# Designing a nanobody against a DUF960 protein

The starting design is a 125-residue nanobody that reaches its target, a DUF960 domain-containing protein from Butyricicoccus pullicaecorum, mainly through CDR3.

Target: MKPRYITCGIQTTIPPWLQTLLWYMRDSMEVSERDYLQIFHLSCDGDRQRIEHTQEQPEYKHIVTIPGEQPVEVKVYIIEDPDHITMLLADEY

Starting design: QVQLVESGGGSVQAGGSLRLSCAASGSTFSINAMGWFRQAPGKEREGVAALRLDYGTTYYANSVKGRFTVSLDNAKNTVYLQMNSLKPEDTALYYCAAAVKKSLFFLRPEAYEYWGQGTQVTVSA

Modelled complex:
């Protein structure tokens, strides 16, 4: 499998359990084809962590809301390149 | 400044092939991606194919995957769109576009700053 990387921003902003969940959500997509760009909108829904996962081609949208002690508010990308895959904050791009 | 000139459009029967060319001139060293877009009458311009110049990775709209191929000839600063197994639904005005700003959205028109005048492709049943 391609090596996977996270950026410094992910390491300092996204707790490890949430990083693991985002990778799992990408890996478990029920879609005919995974796009090179996965978009995760992380938001606070009261005390809960809301995660909206999308891709453009083919269109896909999946929303998960789970308990979280300190929900984070940020947009995250997972970008697949020919020889590696990277998770990064949208503003790091 | 980047200038783009398309050529190769025309009329073809369904099942036929056409090859579009887009010659780039001007400040071509600043181009990060090149794309092909199309617009049928009464419809919005839609992304067809794109090529990012750093890795050479190509991207395709689902409706053209397996039928269209985008490629680059660096020596001529020319990008091509090989269109095979053409369908009447492919009838449109085809545009070449170039992006100088970095973007992740290679099939969105908003990612592209420079546009050609377009070349007509007509596919008859």

Numbering is sequential along each chain. The binder's L104 and F105 cover a hydrophobic patch around target L37, while its Y59 and F106 rest on target Y36. Binder R52, K65 and R108 form salt bridges with target D81, E33 and E56, respectively.

All structures and binding outcomes here are computed predictions, not measurements. Each step edits the binder and is compared with the working design, the best so far.

## Step 1

Q: F105 packs against target L37, I39 and E56, and R108 pairs with E56. If only improvements are worth keeping, do F to W at position 105 and R to M at position 108 qualify?

A: No, predicted binding drops, and no reliable pose emerges. Tryptophan may crowd the patch, and methionine cannot form a salt bridge.

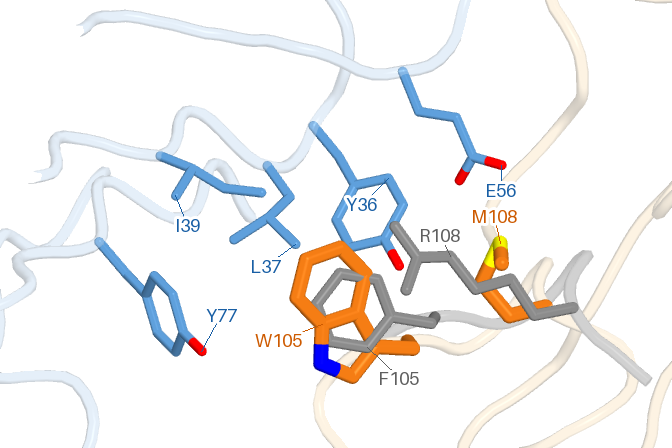
Edits at binder positions 105 and 108 near target L37, I39 and E56, with old side chains gray, new ones orange and target residues blue. Dashes in these pictures mark polar contacts in a single prediction; only those that persist from model to model count as bonds in the text.

## Step 2

Q: S103 grazes target Y93, and L107 grazes target Q57. What is the outcome of S to G at position 103 with L to M at position 107?

A: Predicted binding is impaired, and the placement becomes uncertain. Such light contacts explain little, though glycine may loosen CDR3.

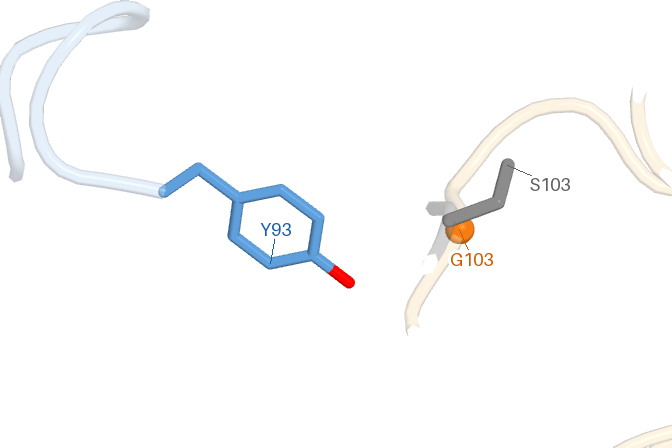
S to G at position 103 beside target Y93.

## Step 3

Q: Neither N32 nor A111 touches the target steadily. How does a variant with N to Y at position 32 and A to S at position 111 compare?

A: It is predicted to bind more tightly and becomes the working design. Y32 just reaches target Y93, while S111 makes no steady contact. Binder L107 gains packing on target Q57, and F105 loses target I39. Tyrosine's reach may help, but neither edit is isolated.

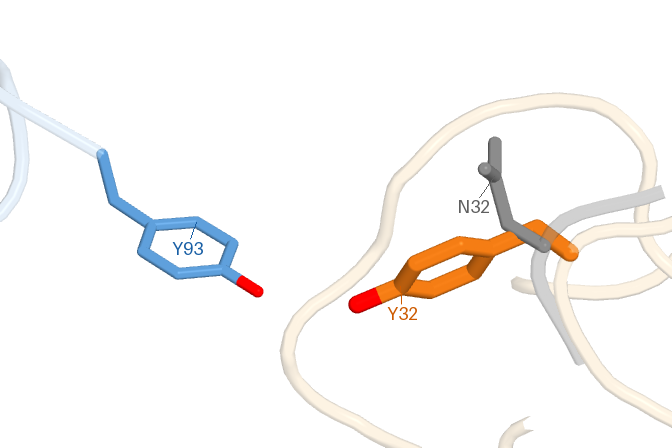
N to Y at position 32 beside target Y93.

## Step 4

Q: L104 packs on target L37, Y77, I79 and Y93, and its backbone hydrogen-bonds to Y36. F105 rests on L37. How do L to I at position 104 and F to Y at position 105 affect the favourability of binding?

A: It falls sharply in the prediction, leaving no dependable pose. Isoleucine's branching or tyrosine's hydroxyl may fit this hydrophobic patch poorly.

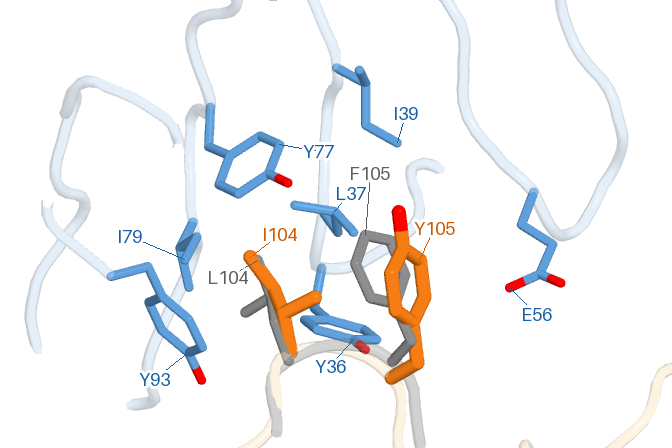
Edits at positions 104 and 105 near target L37, Y77 and I79.

## Step 5

Q: L104 sits in that patch, and F106 lies against target Y36. True or false: L to Y at position 104 with F to S at position 106 weakens binding.

A: True, predicted binding is far weaker, with no settled pose. Tyrosine may be too large, and serine gives up aromatic packing.

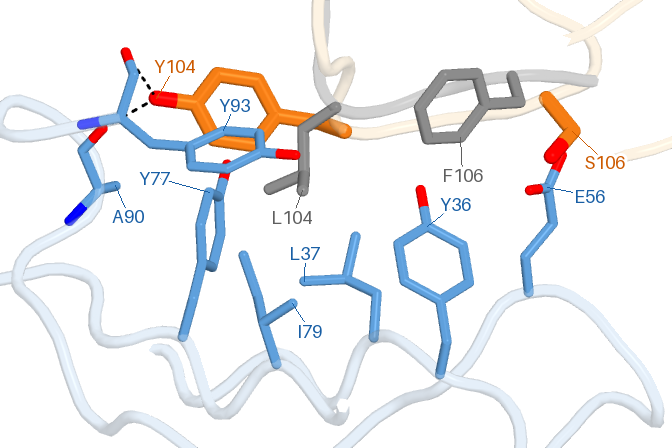
Edits at positions 104 and 106 near target Y36, L37 and Y77.

## Step 6

Q: Y55 brushes target D81, and L104 covers target L37 and its neighbours. What happens with Y to A at position 55 and L to Y at position 104?

A: Predicted binding decreases greatly, and the pose is unresolved. Y104 is shared with step 5, suggesting that its bulk is unwelcome.

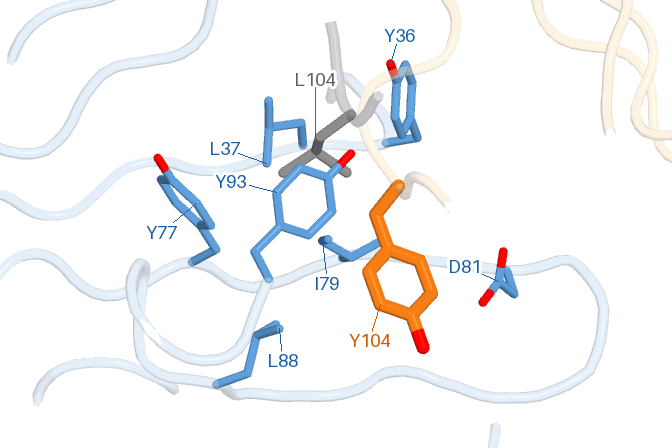
L to Y at position 104 among target L37, Y77, I79 and Y93.

## Step 7

Q: T57 grazes target P82, and Y59 packs on target Y36. Do T to D at position 57 and Y to I at position 59 qualify as an improvement?

A: No, predicted binding is about flat, so the working design stays. D57 packs on P82, and I59 keeps the Y36 contact, suggesting that a ring is optional there. Binder Y55 and K102 gain packing on target D81 and Y93, respectively, without net benefit.

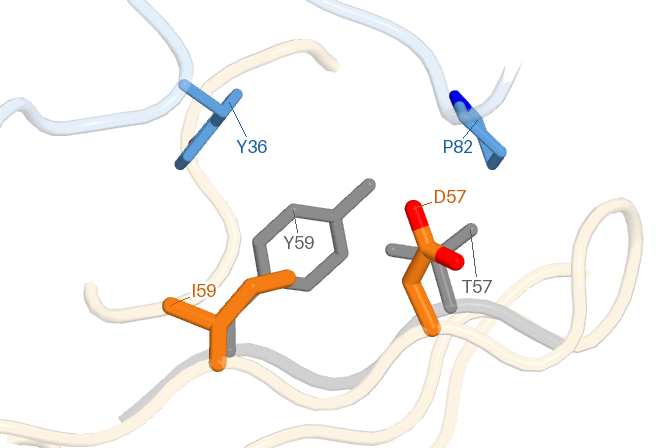
Edits at positions 57 and 59 near target P82 and Y36.

## Step 8

Q: F106 rests on target Y36, and R108 pairs with target E56. What comes of F to Y at position 106 and R to Y at position 108?

A: Predicted binding is severely impaired, without a trustworthy pose. Losing the positive charge is a plausible cause, though the hydroxyl at 106 could also interfere.

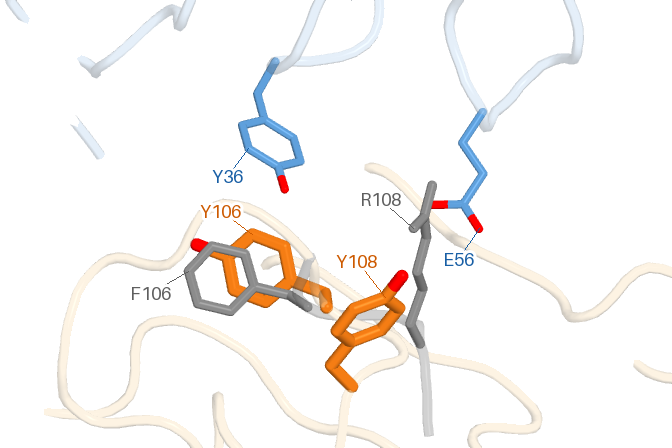
Tyrosine edits at positions 106 and 108 near target Y36 and E56.

## Step 9

Q: T57 lightly touches target P82, and R108 bridges to target E56. How does the variant with T to V at position 57 and R to K at position 108 bind?

A: Much more weakly, according to the prediction, and its placement is unclear. Lysine keeps the charge, so arginine's reach and forked hydrogen bonding may matter, although valine's share is unknown.

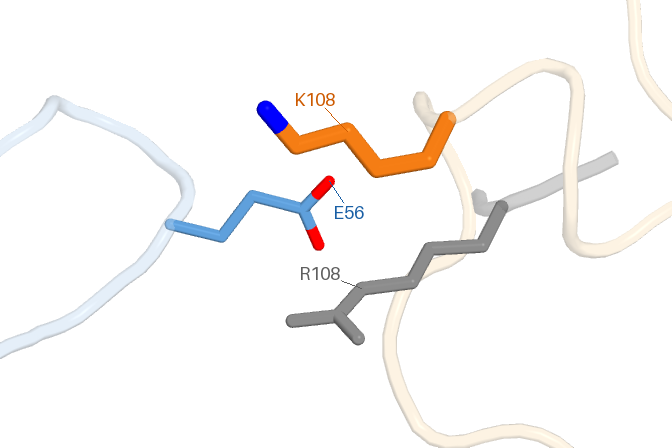
R to K at position 108 beside target E56.

## Step 10

Q: R52 and R108 pair with target D81 and E56, respectively. How do R to I at position 52 and R to M at position 108 affect favourability?

A: Predicted favourability plunges, and no convincing pose remains. Both acids lose their charged partners, which probably explains it.

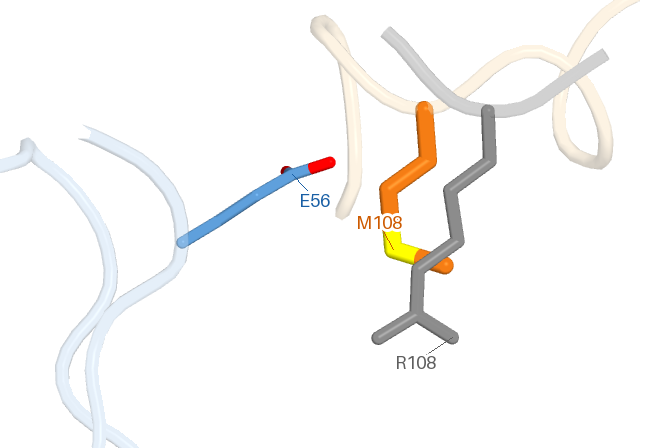
R to M at position 108 beside target E56.

## Step 11

Q: S103 makes a backbone hydrogen bond to target Y93, and F106 packs on target Y36. True or false: S to D at position 103 with F to W at position 106 weakens binding.

A: True, and by a wide predicted margin, with the pose in doubt. Aspartate may suit this acidic target poorly, or tryptophan may overfill the space.

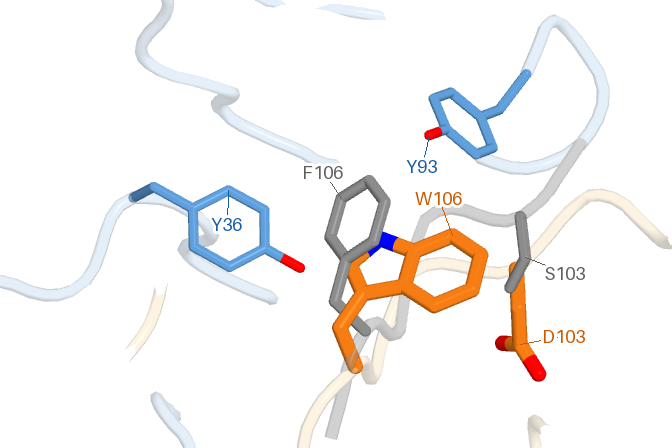
Edits at positions 103 and 106 near target Y93 and Y36.

## Step 12

Q: T57 skims target P82, while L104 contacts target Y36, L37, Y77, I79 and Y93. What happens with T to V at position 57 and L to P at position 104?

A: Predicted binding increases greatly, and both edits enter the working design. V57 packs on P82. P104 loses I79 but keeps the other contacts, including the backbone hydrogen bond to Y36.

Binder Y32 now packs on and hydrogen-bonds to Y93, and Y60 gains a backbone hydrogen bond to target Q57. Binder N62, K65 and L107 lose packing on target P58, E33 and Q57, respectively. Proline may stiffen CDR3 in a suitable shape, and valine offers a nonpolar face to P82, but their shares cannot be separated.

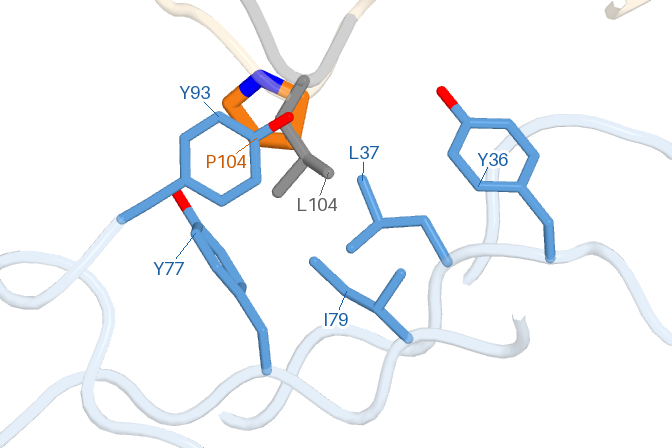
L to P at position 104 among target Y36, L37, Y77 and Y93.

## Step 13

Q: S103 and L107 only brush target Y93 and Q57, respectively. On this new background, are S to G at position 103 and L to M at position 107 worth keeping?

A: No, predicted binding falls steeply. G103 makes a backbone hydrogen bond to Y93, and binder K65 regains packing on target E33. However, M107 has no steady contact, and binder N62 loses its backbone hydrogen bond to Q57. Added loop flexibility may outweigh the gains.

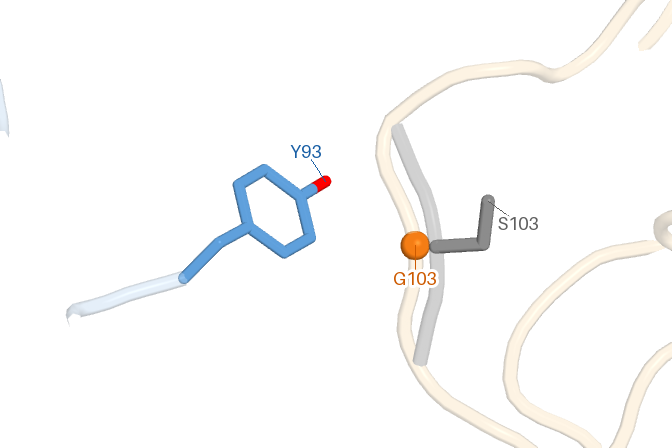
S to G at position 103 next to target Y93.

## Step 14

Q: K102 packs on target Y93, and P104 contacts target Y36, L37, Y77 and Y93. What results from K to I at position 102 and P to Y at position 104?

A: Predicted binding is badly impaired, with no clear pose. Tyrosine again seems too bulky at 104, though it never appears alone.

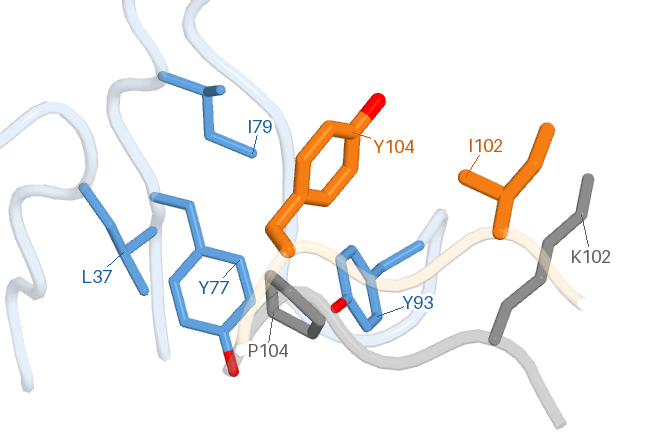
Edits at positions 102 and 104 near target L37, Y77 and Y93.

## Step 15

Q: Y32 packs on and hydrogen-bonds to target Y93, while F105 covers target L37, I39, E56 and Y77. How does Y to R at position 32 with F to G at position 105 compare?

A: The variant is predicted to bind far more weakly and cannot be placed reliably. Both rings disappear, and glycine probably leaves the hydrophobic patch uncovered.

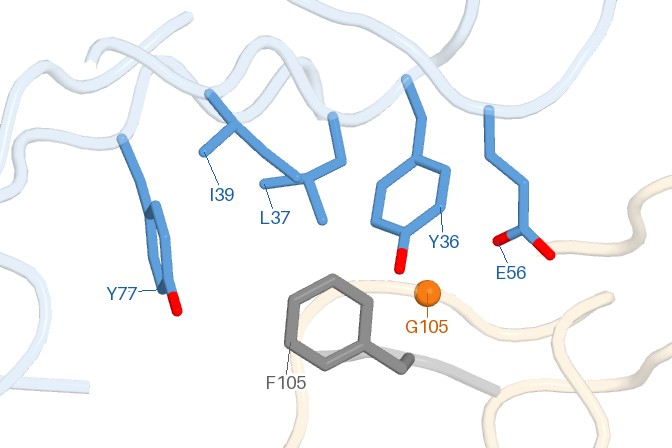
F to G at position 105 near target L37, I39, E56 and Y77.

## Step 16

Q: F29 and D54 have no steady target contacts. How do F to S at position 29 and D to E at position 54 affect favourability?

A: It goes up in the prediction, and both edits join the working design. Neither new residue touches the target steadily, so contacts do not explain the gain.

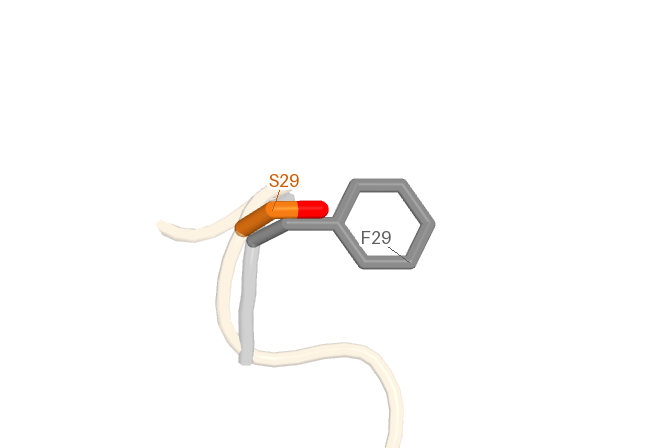
F to S at position 29, with no target residue close enough to draw.

## Step 17

Q: R52 pairs with target D81, and L107 grazes target Q57. True or false: R to I at position 52 with L to I at position 107 weakens binding.

A: True, predicted binding is much weaker. I107 packs on Q57 and binder Y59 hydrogen-bonds to D81, but I52 makes no steady contact. Binder N62 also loses its packing and backbone hydrogen bond with Q57. The new contacts apparently cannot make up for these and the lost salt bridge.

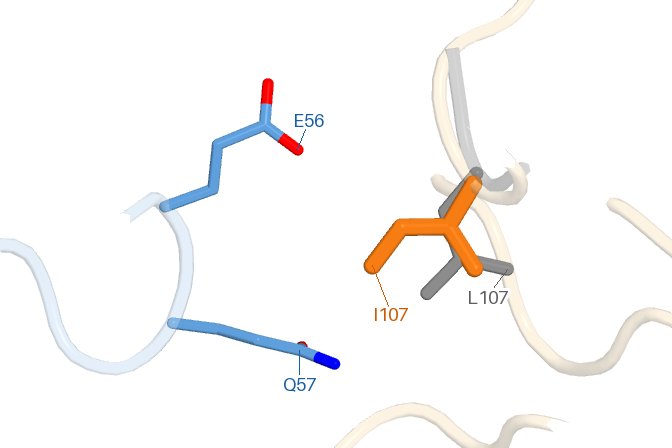
L to I at position 107 near target E56 and Q57.

## Step 18

Q: S103 lightly touches target Y93, and F105 lies over target L37, I39, E56 and Y77. What happens with S to R at position 103 and F to Y at position 105?

A: Predicted binding decreases sharply, and the pose is uncertain. Arginine may crowd the loop, or, as in step 4, the hydroxyl may be poorly accommodated.

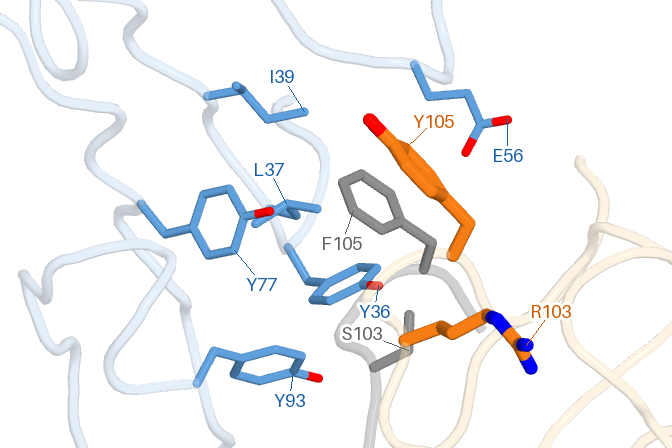
Edits at positions 103 and 105 near target Y93, L37 and I39.

## What the target wants

The best design comes from step 16 and carries S29, Y32, E54, V57, P104 and S111. It is predicted to bind far better than the start, with a confidently modelled interface.

Final design: QVQLVESGGGSVQAGGSLRLSCAASGSTSSIYAMGWFRQAPGKEREGVAALRLEYGVTYYANSVKGRFTVSLDNAKNTVYLQMNSLKPEDTALYYCAAAVKKSPFFLRPESYEYWGQGTQVTVSA

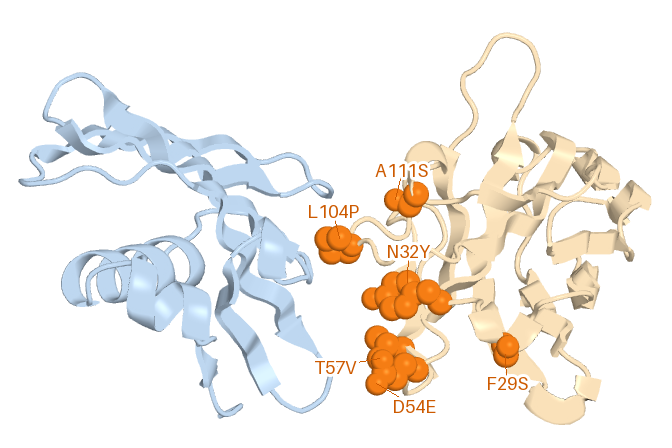
The final complex, with the target pale blue, the binder pale orange and side chains that differ from the start as orange spheres.

The predictions favor a compact nonpolar core: binder P104 and F105 over target L37 and Y77, with F106 and Y59 against target Y36. Around it, binder Y32 and K102 meet target Y93, V57 meets target P82, and Y60 and N62 hydrogen-bond to target Q57. Positive side chains face the target's acids: R52 to D81, K65 to E33 and R108 to E56.

Since edits always came in pairs, individual preferences remain inferences. The predictions argue against tyrosine at 104 and against replacing S103, either core phenylalanine, R52 or R108. Even lysine at 108 fared poorly, whereas position 59 appears to tolerate isoleucine.